Student: Which surface of the target does this antibody Fv cover?

Tutor: A patch of helices and loops on a bacterial 4Fe-4S ferredoxin-type domain-containing protein. The structures and outcomes we discuss are model predictions, plausible but never measured.

Student: The target is: MLVIYQKWCKACGICYDLCPQGTLAADEEGKVYITYPETCTGCKICELHCPDFAILVIGEPRKAPKAVEKQGKINQGS

The starting design is: VH: EVQLQQSGPGLVKPSQTLSLTCAISGDSVSGVIAIWNWIRQSPSRGLEWLGRTFYYKKWYNDYAVSVKSRITINPDTSKNQFSLQLNSVTPEDTAVYYCARITRTLGRSGRIEVSSVWGQGTMVTVSS VL: QAVVTQPASVSGSPGQSITISCTGTSSDDVDLELISWYQQHPGKAPKLIIYEAIKRASGISYRFSGSKSGNTASLTISGLQAEDEANYYCSSLNGSWSFGGGTKVTVL

A model of the two together, with the target as the first chain:
């Protein structure tokens, strides 16, 4: 789970520049915004590099969600 | 092991510029994730953050509102140090000045660990 | 002006537990998640003991613990020892740093 403290964010852009899953983006002021919360793997790269301590990553790392989910037995090549 | 060694004069006259230097060993001033800070401490105001510099593809500087008009923090990659300049000092700028490195690392438990490394402190007196 | 408030002093006898409060000057509870505690002995630089309200820094005794509730973060020192006599500061590392006024701990 991502926790964002926008009021402390100084819009440096480092977090969304680094995020490998595209989970984070800039709002109108350049501050960090969660665009796709479901894509977060919990890798903590954004937390490690935020100079403002404006990002917390809570929980264990996980694999990126698959694009298609069918009845628990996924990946029939569709 | 990261160590910070401060240098600079301990006595500065009013209206002049206070200049201090923090030399870094065990890390690079342009190292990713490291944040290089100046903090001062006085009996009247306690601990007071002054500003920081750090590097990610370019240099960033942030300064406390209370000193923003008078302060400059500069990295020097060739000497592996960073400096503080505070212009137009008054006796109210008398304090112990510290440099500090704040970093985060991924610990053995998989949790983010915060590290705080401080210089030894420099007593600066502003007096005629 | 301080974002957080601490008592000026707290005292205890050896072996006792003491608690130091750090109360936000606003009703914004989010700040408490990112509170740090520093220990400072006379003539020395501050030393980080607690970060993210509850996490002990590397090498810090389990006698030091942090907690948060409402608009207050707390540092508890159990099994008080003579070397715990120092000044203790809570701080927020988010954006522009702020520090509490400090609490002098006296071991009786």
């Amino acid at each position: 789970m991502l926790v964002i403290y926008q009021k402390w964010c100084k819009a440096c852009g480092i977090c969304y520049d680094l995020c490998p899953q595209g989970t984070l983006a800039a709002d109108e002021e350049g501050k960090v915004y969660i665009t796709y919360p479901e894509t977060c793997t919990g890798c903590k790269i954004c937390e490690l590099h935020c100079p403002d301590f404006a990002i917390l990553v809570i929980g264990e790392p996980r694999k990126a969600p698959k694009a298609v989910e069918k009845q628990g037995k996924i990946n029939q090549g569709s | 092991e990261v160590q910070l060694q401060q240098s600079g004069p301990g006595l500065v006259k009013p209206s002049q510029t206070l200049s201090l230097t923090c030399a870094i060993s065990g890390d690079s001033v342009s190292g990713v994730i490291a944040i290089w800070n100046w903090i001062r401490q006085s009996p009247s105001r306690g601990l007071e953050w002054l500003g920081r510099t750090f590097y990610y593809k370019k240099w960033y500087n942030d300064y406390a509102v209370s000193v923003k008009s008078r302060i400059t923090i500069n990295p020097d990659t060739s000497k592996n140090q960073f400096s503080l300049q505070l212009n137009s000092v008054t006796p109210e700028d008398t304090a112990v000045y510290y440099c500090a490195r704040i970093t985060r690392t991924l610990g053995r438990s998989g949790r983010i660990e915060v590290s705080s490394v401080w210089g030894q402190g420099t007593m600066v007196t502003v007096s005629s | 002006q301080a974002v957080v408030t601490q008592p000026a002093s707290v005292s205890g006898s050896p072996g006792q537990s003491i608690t130091i409060s750090c109360t936000g000057t606003s009703s914004d509870d989010v700040d408490l998640e990112l509170i740090s505690w520093y220990q400072q002995h006379p003539g020395k630089a501050p030393k980080l003991i607690i970060y993210e309200a509850i996490k002990r820094a590397s090498g810090i005794s389990y006698r030091f613990s942090g907690s948060k509730s409402g608009n207050t973060a707390s540092l508890t020192i159990s099994g008080l020892q003579a070397e715990d006599e120092a000044n203790y500061y809570c701080s927020s590392l988010n954006g522009s740093w702020s520090f509490g006024g400090g609490t002098k701990v006296t071991v009786l």

Tutor: Numbering is sequential along each chain. Binder residues carry VH or VL; the rest are the target's.

Student: Should I expect asparagine in place of VH Lys57 to boost binding?

Tutor: No, expect a steep decline. This CDR-H2 lysine forms a salt bridge with Asp17, which a shorter, neutral side chain presumably cannot replace. The design has no reliable pose.

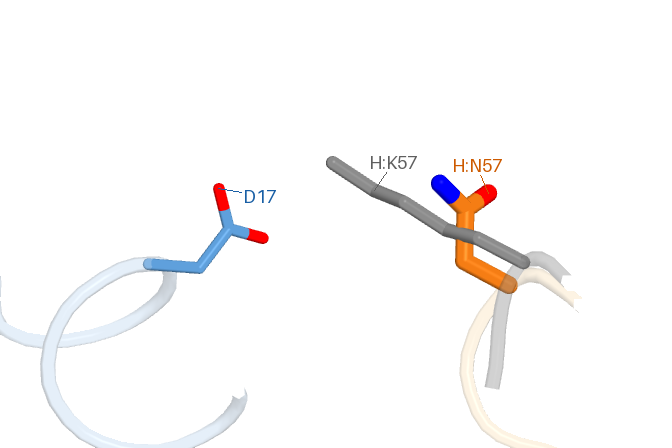
Asparagine in place of VH Lys57, overlaid on the earlier pose near Asp17, with the old side chain gray, the new orange and target residues blue. In every panel, a dashed line is a polar contact in that particular model; a bond that most other predictions lack is treated as absent in the text.

Student: Does lysine in place of VL Asp31 help or hurt?

Tutor: Neither, in the prediction. In CDR-L1, the aspartate rests against Trp8. Lysine touches Tyr5 too, and VL Asp29 gains a salt bridge to Lys7, without evident benefit.

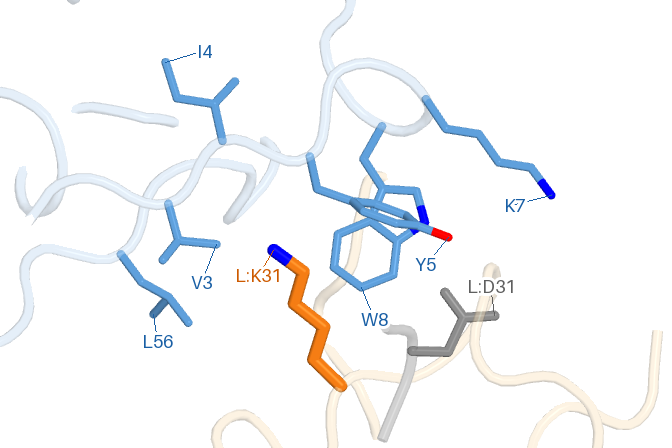
Lysine in place of VL Asp31, near Tyr5, Lys7 and Trp8.

Student: Is binding lost with tryptophan in place of VH Arg104?

Tutor: Yes, predicted binding declines sharply. From CDR-H3, arginine hydrogen-bonds to the backbone of Glu47 and Cys50 and lies against Leu48 and Phe53. Tryptophan yields no dependable pose; its rigid bulk may not fit.

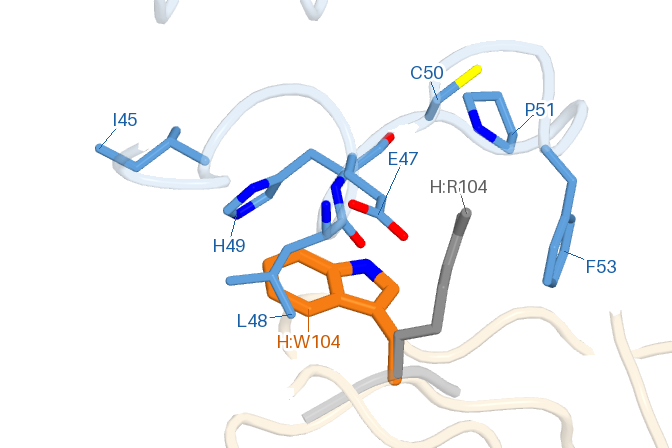
Tryptophan in place of VH Arg104, overlaid on the earlier pose near Glu47, Leu48, Cys50 and Phe53.

Student: Should I expect a boost from lysine in place of VH Arg104?

Tutor: Yes, a boost is likely, and this design becomes the incumbent. Lysine keeps arginine's contacts, while VH Ile33 now reaches Leu48 and VH Val114 meets Phe53. Its compact charged tip may suit the backbone carbonyls while letting neighbors settle closer.

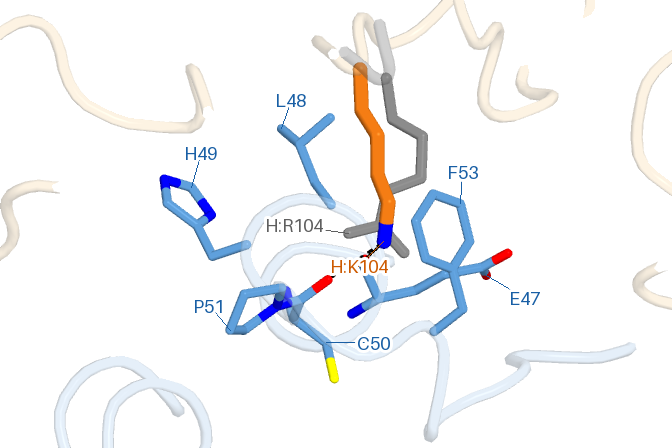
Lysine in place of VH Arg104, beside Glu47, Leu48, Cys50 and Phe53.

Student: Does proline in place of VH Lys104 help or hurt?

Tutor: It is predicted to hurt badly. Proline still touches Leu48 and Phe53 but cannot donate the hydrogen bonds to Glu47 and Cys50. Its ring may also strain the loop.

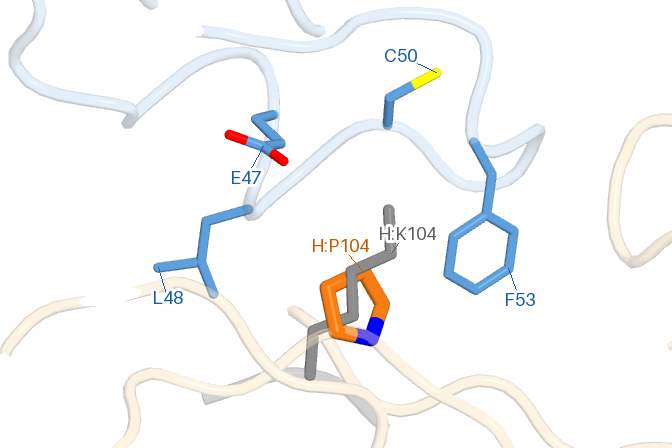
Proline in place of VH Lys104, near Glu47, Leu48, Cys50 and Phe53.

Student: Is binding lost with methionine in place of VH Lys104?

Tutor: Yes, modelled binding declines. Methionine retains the packing against Leu48 and Phe53, but the hydrogen bonds go, as do the contacts VH Ile33 and VH Val114 had gained. Since it resembles lysine in shape, the missing charged donor is the likely cause.

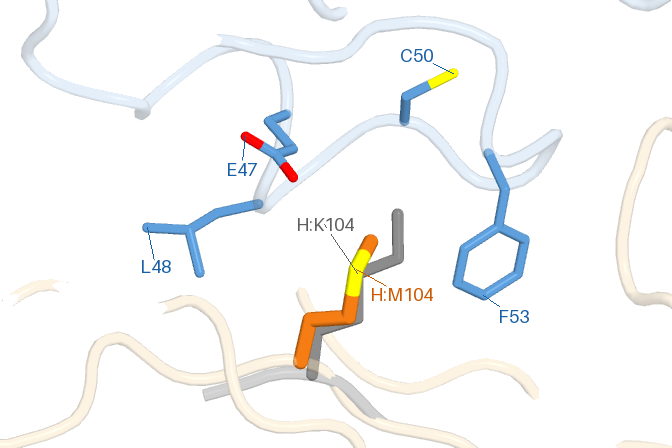
Methionine in place of VH Lys104, near Glu47, Leu48, Cys50 and Phe53.

Student: Should valine in place of VL Gly95 boost binding?

Tutor: No, expect no change. In the incumbent, this CDR-L3 glycine's backbone hydrogen-bonds to Lys10. Valine only grazes that residue, so the bond seems dispensable.

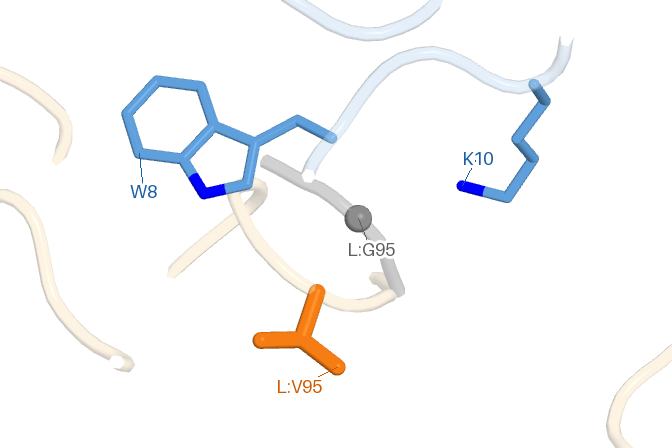
Valine in place of VL Gly95, near Trp8 and Lys10.

Student: Does threonine in place of VL Asp31 help or hurt?

Tutor: Neither, by the model. The incumbent's aspartate leans on Tyr5, and threonine adds Trp8. With negative, positive and neutral side chains faring alike, charge appears unimportant here.

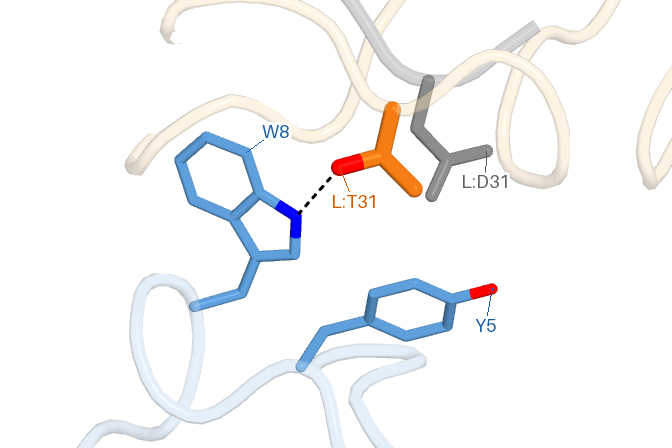
Threonine in place of VL Asp31, beside Tyr5 and Trp8.

Student: Is binding lost with arginine in place of VL Asn94?

Tutor: No, it's predicted to hold. Both sit against Trp8 from CDR-L3. VL Asp28 loses a backbone hydrogen bond with Lys7, at no apparent cost.

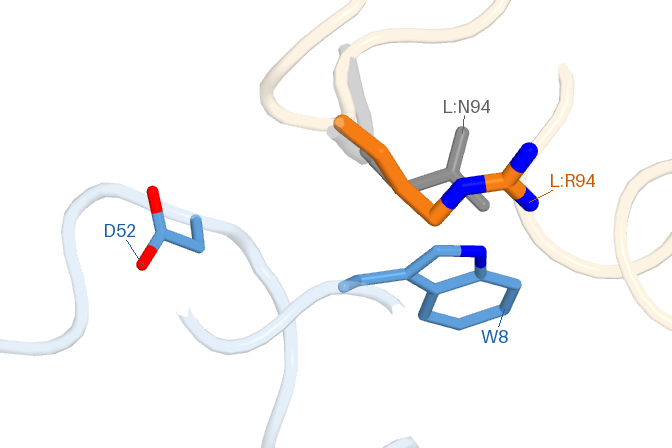
Arginine in place of VL Asn94, near Trp8 and Asp52.

Student: Should I expect threonine in place of VH Tyr56 to boost binding?

Tutor: No, expect a large decline. This CDR-H2 tyrosine covers Ile14, Asp17 and Leu18 and hydrogen-bonds to Asp17. Threonine merely brushes Ile14, the pose shifts, and VH Tyr60 loses its packing and hydrogen bond with Cys12. A hydroxyl without the ring's reach and nonpolar face seems insufficient.

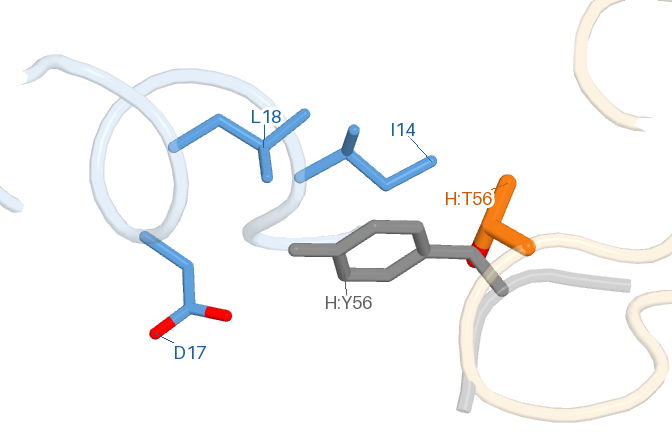
Threonine in place of VH Tyr56, near Ile14, Asp17 and Leu18.

Student: Does arginine in place of VH Lys58 help or hurt?

Tutor: It helps in the prediction, giving a new incumbent that also keeps VH Lys104. Neither side chain at this CDR-H2 position touches the target consistently. An unfavorable approach of VH Asp62 to the like-charged Asp52 disappears, which may contribute, but direct contacts don't explain the gain.

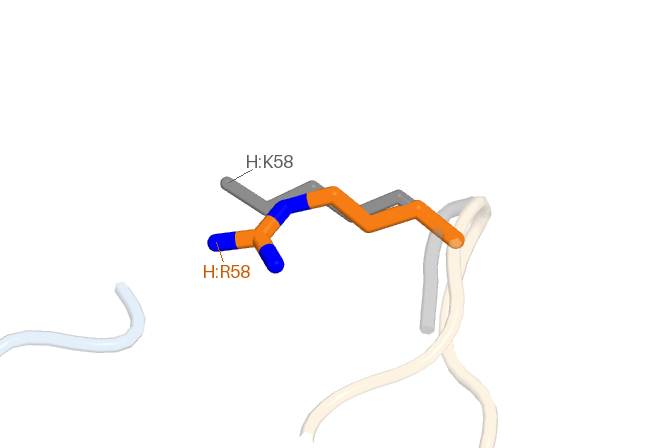
Arginine in place of VH Lys58, with no target residue close enough to draw.

Student: Is binding lost with aspartate in place of VL Glu33?

Tutor: No, it's likely preserved. The CDR-L1 glutamate hydrogen-bonds to Tyr5, which the shorter aspartate scarcely reaches, so that bond probably adds little.

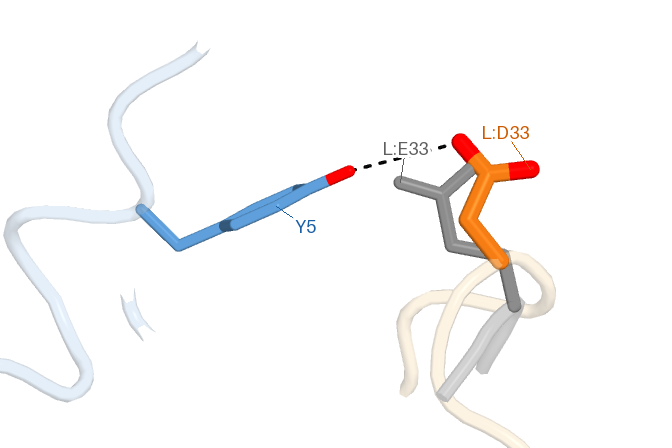
Aspartate in place of VL Glu33, beside Tyr5.

Student: Should I now expect a boost from arginine in place of VH Lys104?

Tutor: No, expect a decline. Arginine keeps lysine's contacts and even adds a hydrogen bond to the Leu48 backbone, but VH Val114 comes away from Phe53. Close fit may matter more than extra hydrogen bonding.

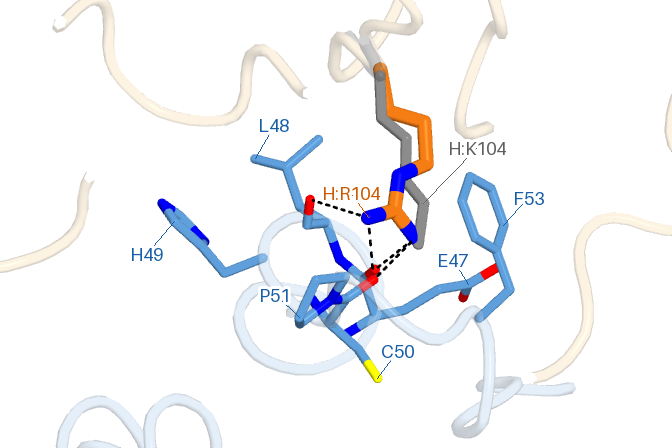
Arginine in place of VH Lys104, beside Glu47, Leu48, Cys50 and Phe53.

Student: Does leucine in place of VH Ile102 help or hurt?

Tutor: Neither, as modelled. From CDR-H3, both isomers offer Phe53 a similar nonpolar surface. VL Asp29 gains a salt bridge to Lys7 and VL Asp31 a hydrogen bond to Tyr5, with no net advantage.

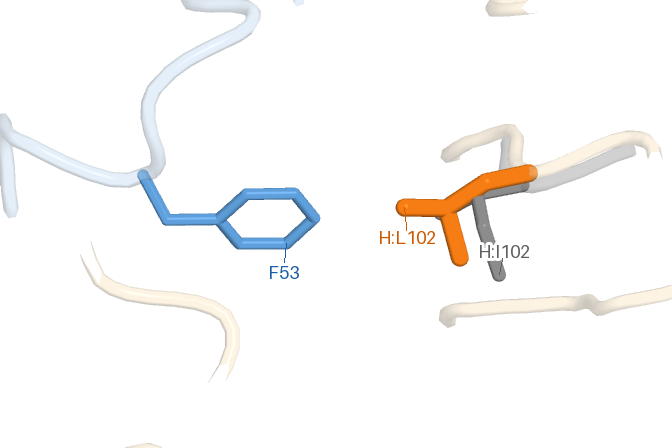
Leucine in place of VH Ile102, against Phe53.

Student: Is binding lost with lysine in place of VL Leu93?

Tutor: No, it's expected to hold. The CDR-L3 leucine presses on Phe53, whereas lysine only skims Trp8, Asp52 and Phe53. VL Gly95 loses its backbone hydrogen bond with Asp52, while VL Leu34 picks up Trp8, perhaps compensating.

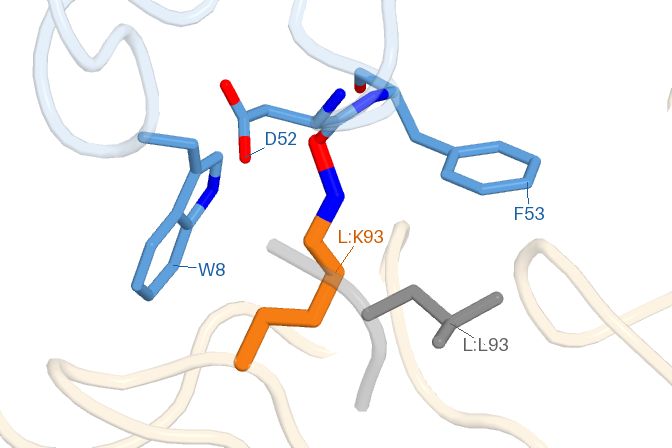
Lysine in place of VL Leu93, with the old binder overlaid on the new pose near Trp8, Asp52 and Phe53.

Student: Which design comes out best overall?

Tutor: The one carrying just two swaps, lysine in place of VH Arg104 and arginine in place of VH Lys58. It is predicted to bind far better than the start, with a confidently modelled interface.

Its sequence is: VH: EVQLQQSGPGLVKPSQTLSLTCAISGDSVSGVIAIWNWIRQSPSRGLEWLGRTFYYKRWYNDYAVSVKSRITINPDTSKNQFSLQLNSVTPEDTAVYYCARITKTLGRSGRIEVSSVWGQGTMVTVSS VL: QAVVTQPASVSGSPGQSITISCTGTSSDDVDLELISWYQQHPGKAPKLIIYEAIKRASGISYRFSGSKSGNTASLTISGLQAEDEANYYCSSLNGSWSFGGGTKVTVL

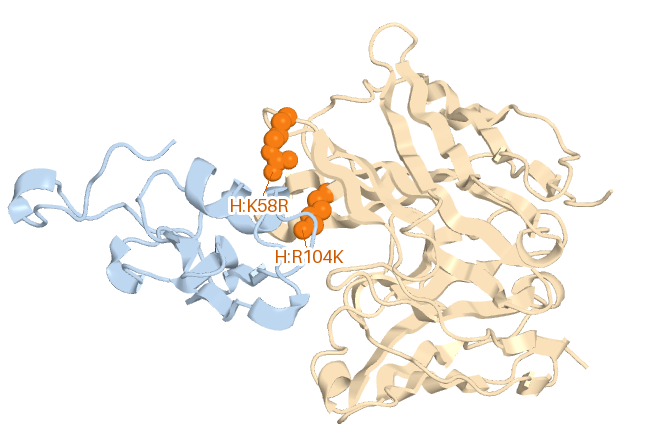
The final complex, with the target pale blue, the binder pale orange and the changed side chains as orange spheres.

Student: So what does this target want from a binder?

Tutor: The predictions favor a slim, positively charged donor at VH 104, bonding to the backbone of Glu47 and Cys50 while lying against Leu48 and Phe53. Lysine beats arginine there; avoid methionine, and especially proline or tryptophan.

They also favor a large aromatic with a hydroxyl at VH 56, covering Ile14 and Leu18, and a long positive side chain at VH 57 facing Asp17. Avoid short, neutral replacements at either. Arginine is preferred at VH 58, for uncertain reasons.

VH 102 accepts either isoleucine or leucine against Phe53. VH Arg52 pairs with Asp52, and VH Ile35 and VH Phe54 cover Pro51, though no swap tests these. The VL positions tried are forgiving, and extra contacts around Tyr5, Lys7 and Trp8 bring no predicted gain.